# Fitting a nanobody to a PemK-like toxin

A tryptophan near the N-terminus marks this site on a PemK-like, MazF-like toxin from an alphaproteobacterial type II toxin-antitoxin system. All structures and binding effects here are computed, not measured, and may be mistaken.

Target: MAADVWRYPYLWHCQHGDGDTEGRKARPVAFVAVLPGKAEGTNLFILAITSPQPGRDRVAVGVPEIERRGAGLDAIPLWIIVDEYNHDILESSAYFEPGARIGAFSPSFHKKVMSAFMATVRAGQSKAIPRAD

Starting nanobody: QVQLVESGGGLVQAGGSLRLSCAASGFTFSTHRMGWYRQAPGKQRELVAAITSGGSTDYADFVEGRFTISRGNAKNTVYLQMNSLSVEDTAVYYCATLLAVSGYTLEYYWGQGTQVTVSS

Structure prediction before any mutation:
């Protein structure tokens, strides 16, 4: 299935550790998972998209040109960070503004991102940042 | 099928009041955040007010205490009480909600809008 790309005030793990509860600015993000039907609502698992090449200590997936164009993203090298995620609840979130949807990644590319993300989870290398406050 | 139907708009003199209603169907209204938005001619849609399922509210700065959002979960209806209206409040008012649809996609659903016109 295709996966949405939105502008979202993503909160980095290091910012959350410094006591920040709000992302500093909206940036492109992608959903790696959307789990409906839970008692608390629809759980969103949100990955950051970034333009600087990530450091060697980070786990990331490069965004191919065809996927950048298809999703409506800027024509620059982009990376999806898969070793951390924001966890949000759709029904109560104030972070998804109208008009902030950028586009979507193809089902095949989403499957690659999901596989990379799941590898970080299995290795104990994925950090969750809760956004339900 | 999701439907949102606004009503209660009209022509009112500056300083006057209107109460907007939005009847919702096709999703579980009581668990979803609902919002009122407005769009004046030639301008982008902007948030006016939002209310969570638990009743917590958020208002745009321009509201300045003049509007009150509320919800009647038994009636699947969200309301906007608008007081001390000025000509700057003239716009089409929409209610909206954000739903997860098919796969990993979110979509805003909008009503048809109701016109509010404030004369001096």
């Amino acid at each position: 299935m295709a996966a949405d790309v939105w502008r979202y005030p993503y909160l980095w793990h290091c910012q959350h550790g410094d006591g920040d509860t709000e992302g500093r600015k909206a940036r492109p993000v992608a959903f790696v998972a959307v789990l409906p039907g839970k008692a608390e609502g629809t759980n969103l698992f949100i990955l950051a998209i970034t333009s600087p090449q990530p450091g060697r200590d980070r786990v990331a997936v490069g965004v191919p040109e065809i996927e950048r164009r298809g999703a409506g993203l800027d024509a620059i090298p982009l990376w999806i960070i898969v070793d951390e995620y924001n966890h949000d609840i759709l029904e109560s979130s104030a972070y998804f503004e109208p008009g902030a949807r950028i586009g979507a990644f193809s089902p095949s590319f989403h499957k690659k991102v999901m596989s990379a993300f799941m590898a970080t989870v299995r290795a104990g290398q994925s950090k969750a940042i809760p956004r339900a406050d | 099928q999701v439907q949102l139907v606004e009503s209660g708009g009209g022509l009112v003199q500056a300083g006057g009041s209107l109460r907007l209603s939005c009847a919702a169907s096709g999703f579980t209204f009581s668990t979803h955040r609902m919002g009122w938005y407005r769009q004046a001619p030639g301008k982008q849609r902007e948030l006016v007010a939002a209310i969570t399922s638990g009743g917590s509210t958020d208002y745009a700065d321009f509201v300045e205490g003049r509007f009150t959002i509320s919800r009647g979960n038994a009636k699947n209806t969200v309301y906007l009480q608008m007081n001390s209206l000025s000509v700057e409040d003239t716009a089409v008012y929409y209610c909206a909600t954000l739903l997860a649809v098919s796969g990993y996609t979110l979509e805003y659903y909008w009503g048809q809008g109701t016109q509010v016109t404030v004369s001096s």

Numbering runs sequentially along each chain, without an antibody scheme. That tryptophan, target W6, initially meets L98, L106 and Y108 of the binder's CDR3. Every replacement is in the binder, and the starting design is the current lead until bettered.

## Trial 1: R33→T/Y104→L

R33 in CDR1 touches target A94 and pairs backbones with E91, while Y104 in CDR3 sits among target M1, A3, A33, V34 and H110. The predicted effect is negative. T33 adds a hydrogen bond to E91 but loses A94, and L104 keeps the tyrosine's partners and adds A2. The contacts don't single out a cause.

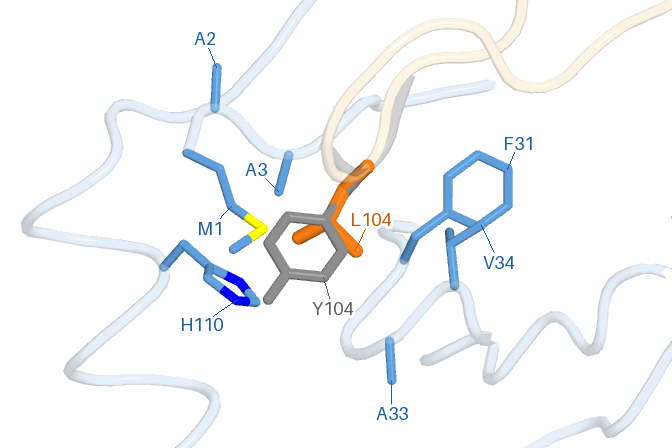
Y104→L beside target A3, V34 and H110, with the old side chain gray, the new one orange and target residues blue. These views use one predicted model apiece and draw its polar contacts as dashes; only those that persist from model to model count as bonds in the text.

## Trial 2: H32→K/Y104→T/L106→M

H32 in CDR1 leans on target E91, Y104 occupies its pocket, and L106 covers target W6, F31, L44, L90 and F96. This is computed to be strongly unfavorable. No reliable pose emerges, perhaps because two hydrophobic anchors change together.

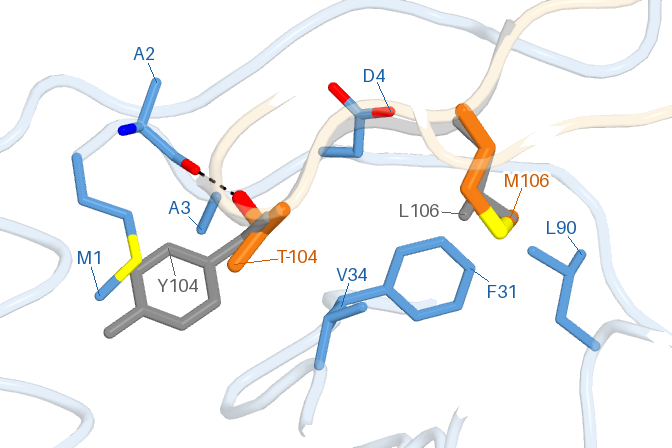
Y104→T/L106→M near target D4, F31, V34 and L90.

## Trial 3: T31→R/T52→F/Y104→F

T31 in CDR1 grazes target E91, T52 in CDR2 has no steady partner, and Y104 pairs backbones with target D4. The predicted effect is positive, and this becomes the current lead.

R31 hydrogen-bonds to the backbone of target K38, F52 rests against S92 and A94, and F104 adds a backbone bond with A2. Binder R33 trades its earlier contacts for a salt bridge to target E97. Phenylalanine plausibly suits the mostly nonpolar pocket around binder position 104, though the credit cannot be divided.

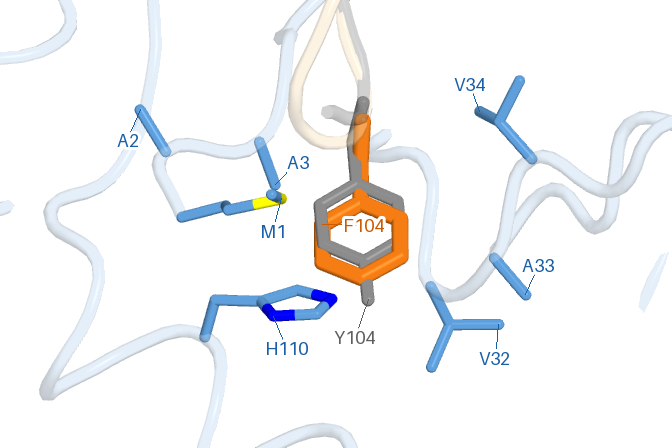
Y104→F among target M1, A3, A33, V34 and H110.

## Trial 4: R33→P/S53→N/L98→M

R33 pairs with target E97, S53 in CDR2 brushes E91, and L98 meets L90 and F96. Here the predicted effect is sharply negative, with no dependable pose. Proline cannot form the salt bridge and may also distort CDR1.

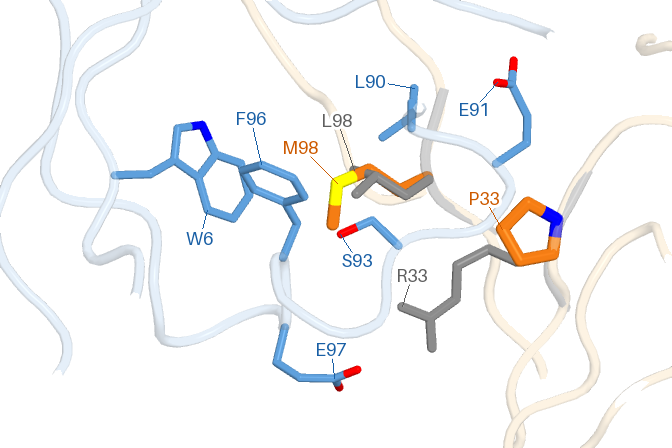
L98→M/R33→P overlaid on the earlier pose, near target L90, F96 and E97.

## Trial 5: T105→V/Y108→F

T105 in CDR3 touches target A3 and D4, while Y108 lies against target E97 and P98 and hydrogen-bonds to the F96 backbone. The pair is computed to be very unfavorable. V105 retains only D4, F108 gains W6 but loses the hydrogen bond, and binder R33 loses its salt bridge. Removing both hydroxyls may leave neighboring polar groups unsatisfied.

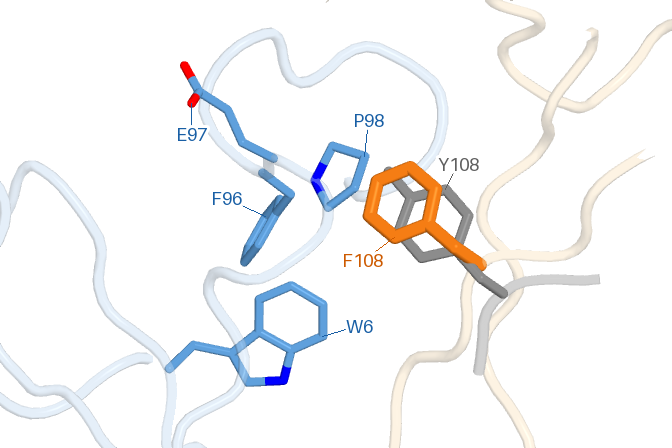
Y108→F beside target W6, F96, E97 and P98.

## Trial 6: R31→G/L98→I/L106→M

R31 bonds to the target's K38 backbone, and both leucines contact target L90 and F96. A large negative effect is predicted, and the binder's placement becomes uncertain. Losing the arginine while reshaping the hydrophobic pair may be too disruptive.

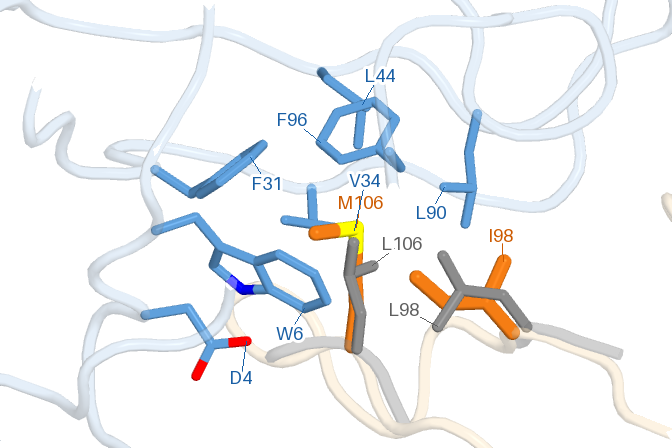
L106→M/L98→I near target W6, F31, L90 and F96.

## Trial 7: R33→K/L98→I/L106→R

R33 holds target E97, while L98 and L106 share the target's L90 and F96. The combination is computed to be highly unfavorable. No pose is trustworthy, but putting a charge into this oily patch is a likely problem.

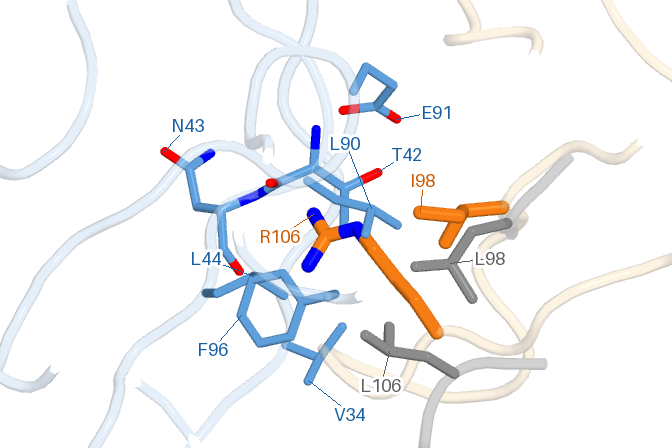
L106→R/L98→I overlaid on the earlier pose, near target L44, L90 and F96.

## Trial 8: F52→Q/L98→I/S102→N

F52 covers target S92 and A94, L98 meets L90 and F96, and S102 in CDR3 skims M1. The predicted effect is negative. Q52 bonds to the S92 backbone but leaves A94, I98 adds W6, and N102 has no stable contact. Binder R33 and Y37 both release target E97, which may outweigh the gains.

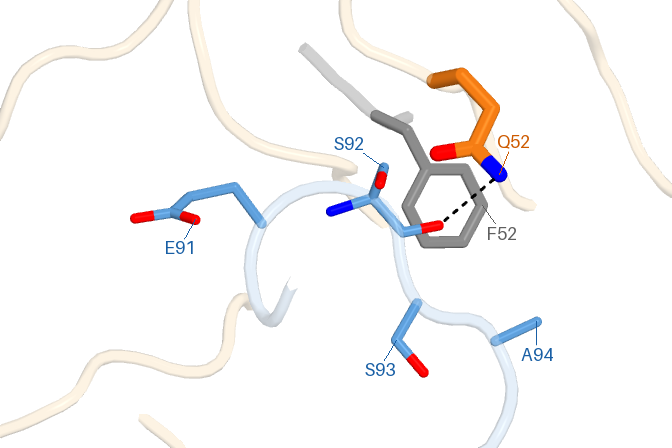
F52→Q beside target E91, S92, S93 and A94.

## Trial 9: F52→S/F104→Y

F52 lies on target S92 and A94, and F104 pairs backbones with target A2 and D4. These replacements are computed to be unfavorable. S52 makes no lasting contact, and Y104 stays in the pocket without the A2 bond. Since R31 remains, at least one phenylalanine from trial 3 appears to contribute.

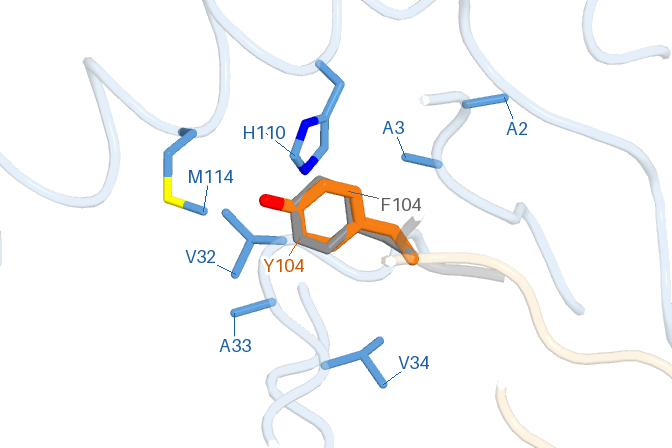
F104→Y among target A2, A33, V34, H110 and M114.

## Trial 10: R33→K/S53→D/Y108→W

R33 pairs with target E97, S53 grazes E91, and Y108 spans F96 through P98. The predicted effect is roughly neutral, so the current lead stays. K33 bonds to the target's S93 backbone, D53 remains peripheral, and W108 meets W6, E97 and P98. The tyrosine's hydrogen bond thus seems dispensable here, possibly because a larger ring compensates.

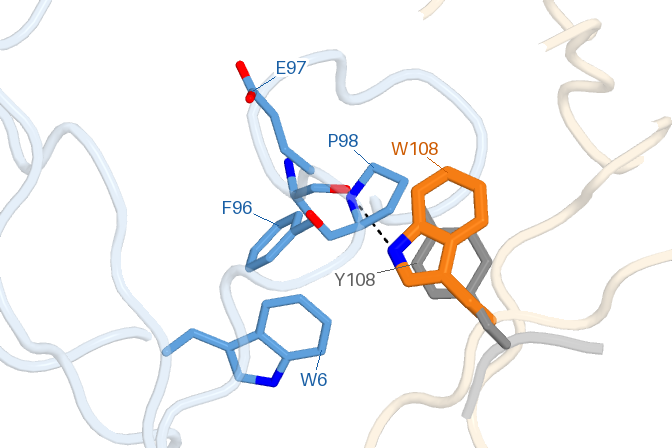
Y108→W beside target W6, F96, E97 and P98.

## Trial 11: H32→S/S56→R

H32 rests on target E91, and S56 in CDR2 has no regular partner. This is computed to be strongly favorable, and both replacements enter the current lead.

R56 hydrogen-bonds to the target's S92 backbone. S32 hardly reaches E91, but binder R33 and F52 now press against it. Arginine's reach may secure this target loop, while the smaller serine may let its neighbors settle closer.

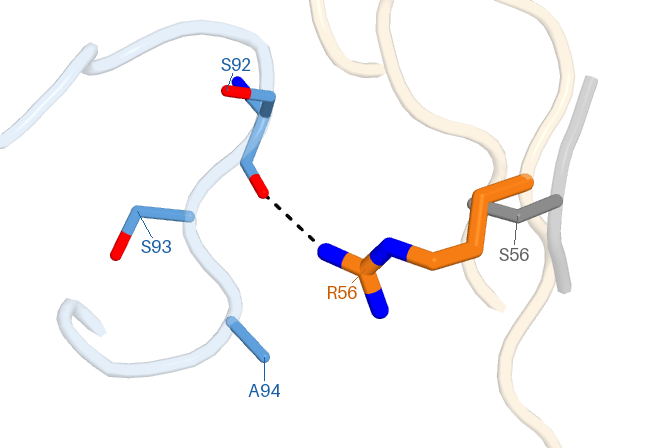
S56→R near target S92, S93 and A94.

## Trial 12: S53→W/Y108→N

S53 now pairs backbones with target E91, and Y108 still spans F96 through P98. The predicted effect is heavily negative. W53 gains target E40 and G41, but N108 keeps only P98. Losing the ring at 108 probably hurts, although tryptophan's bulk at 53 could too.

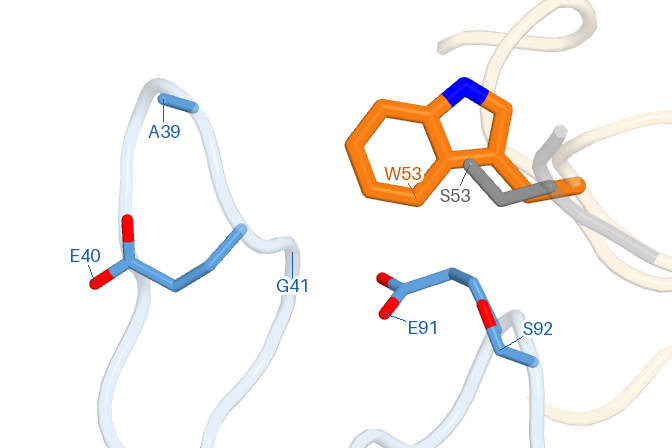
S53→W beside target E40, G41 and E91.

## Trial 13: D58→T/G103→Y/L106→R

D58 in CDR2 brushes target A94, G103 in CDR3 skims M1 and A2, and L106 covers the W6 patch. This set is computed to be very unfavorable and yields no convincing pose. As in trial 7, a buried arginine is suspect, and replacing glycine may also strain the loop.

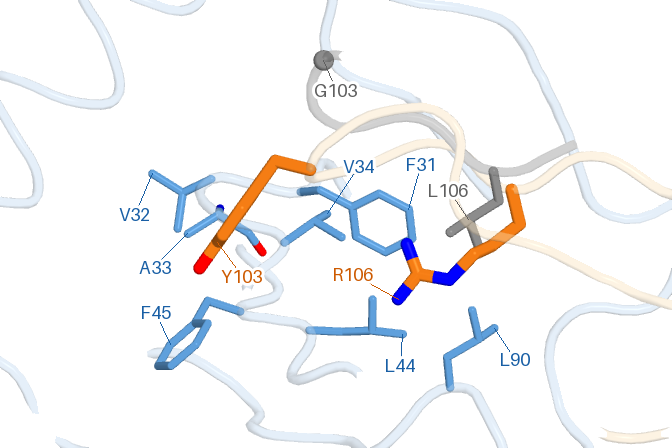
L106→R/G103→Y overlaid on the earlier pose, near target F31, V34, L44 and L90.

## Trial 14: R33→K/R56→E/Y108→N

R33 engages target L90, E91, S93 and E97, while R56 and Y108 bond to the backbones of target S92 and F96, respectively. A strongly negative effect is predicted, with the pose unresolved. Glutamate cannot donate arginine's hydrogen bond, which may compound the loss of the ring at 108.

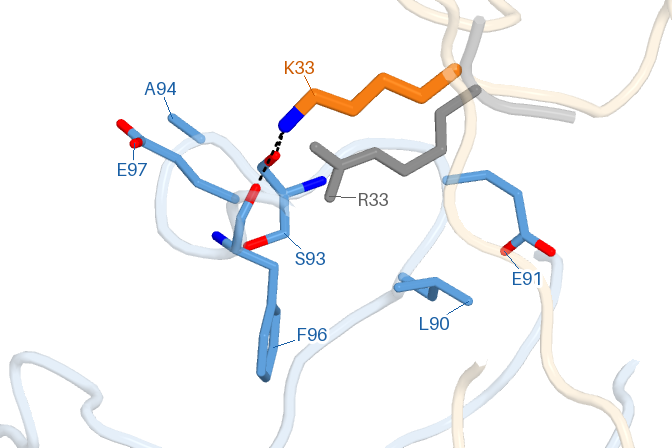
R33→K near target L90, E91, S93 and E97.

## Trial 15: R31→Q/R33→L

R31 bonds to the backbone of target G37 and K38, and R33's partners include target S93 and E97. The result is computed to be highly unfavorable. Q31 only grazes target A39 and E91, while L33 meets L90, E91, F96 and P98. The new packing apparently cannot repay the lost polar bonds.

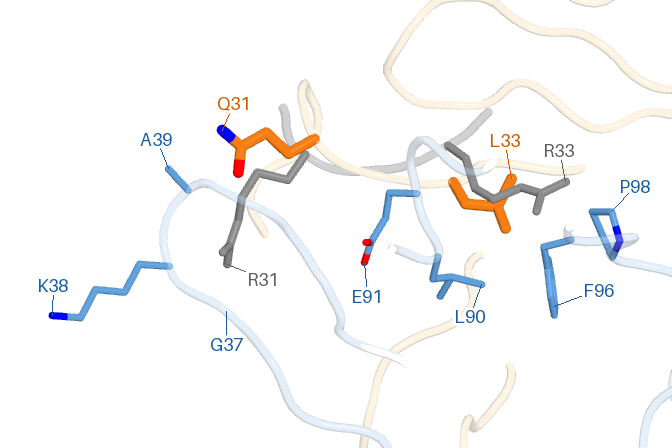
R33→L/R31→Q near target G37, K38, E91 and F96.

## Trial 16: S53→M/T105→S/L106→I

S53 contacts target E91, T105 touches A3 and D4, and L106 covers W6, F31, L90 and F96. The predicted effect is positive, so all three are kept. M53 reaches target E40 and G41, S105 hydrogen-bonds to D4, and I106 preserves the leucine's contacts. The gain may come from added contacts around an intact hydrophobic center.

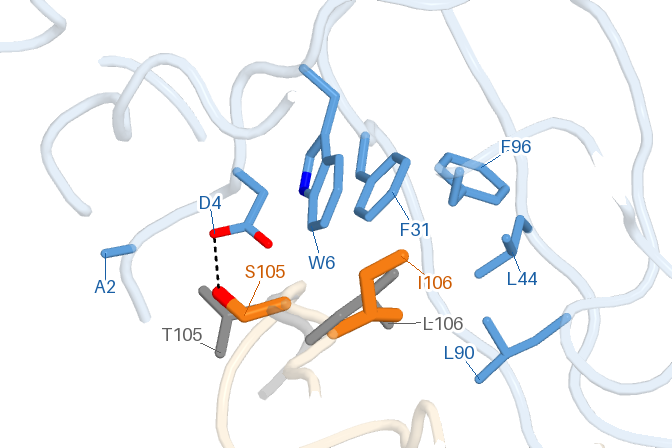
L106→I/T105→S near target D4, W6, F31 and F96.

## What this target wants from a binder

The best design overall comes from trial 16 and is predicted to be far better than the start. It carries T31→R/H32→S/T52→F/S53→M/S56→R/Y104→F/T105→S/L106→I.

Final nanobody: QVQLVESGGGLVQAGGSLRLSCAASGFTFSRSRMGWYRQAPGKQRELVAAIFMGGRTDYADFVEGRFTISRGNAKNTVYLQMNSLSVEDTAVYYCATLLAVSGFSIEYYWGQGTQVTVSS

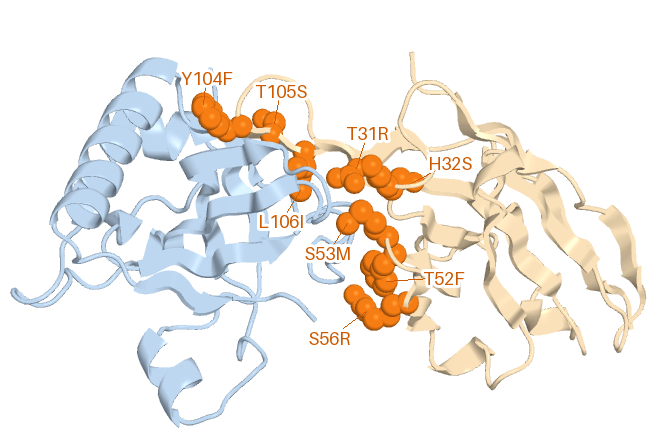
The final complex, with the target pale blue, the binder pale orange and side chains that differ from the start as orange spheres.

The predictions favor a CDR3 that bonds along the target's N-terminal backbone and covers its nonpolar surfaces. That means phenylalanine at binder position 104, leucine at 98, leucine or isoleucine at 106, and tyrosine or tryptophan at 108 against target P98. A small hydroxyl side chain at 105 suits target D4.

Around that center, they favor binder R31 and R56 reaching the target backbone at K38 and S92, with R56 also forming a salt bridge to target D133 in the final model. Binder R33, F52 and M53 gather around target E91, alongside a small residue at binder position 32.

They disfavor arginine or methionine at 106, asparagine at 108, proline or leucine at 33, and polar replacements for F52. All of these came with other replacements, so each preference remains an inference.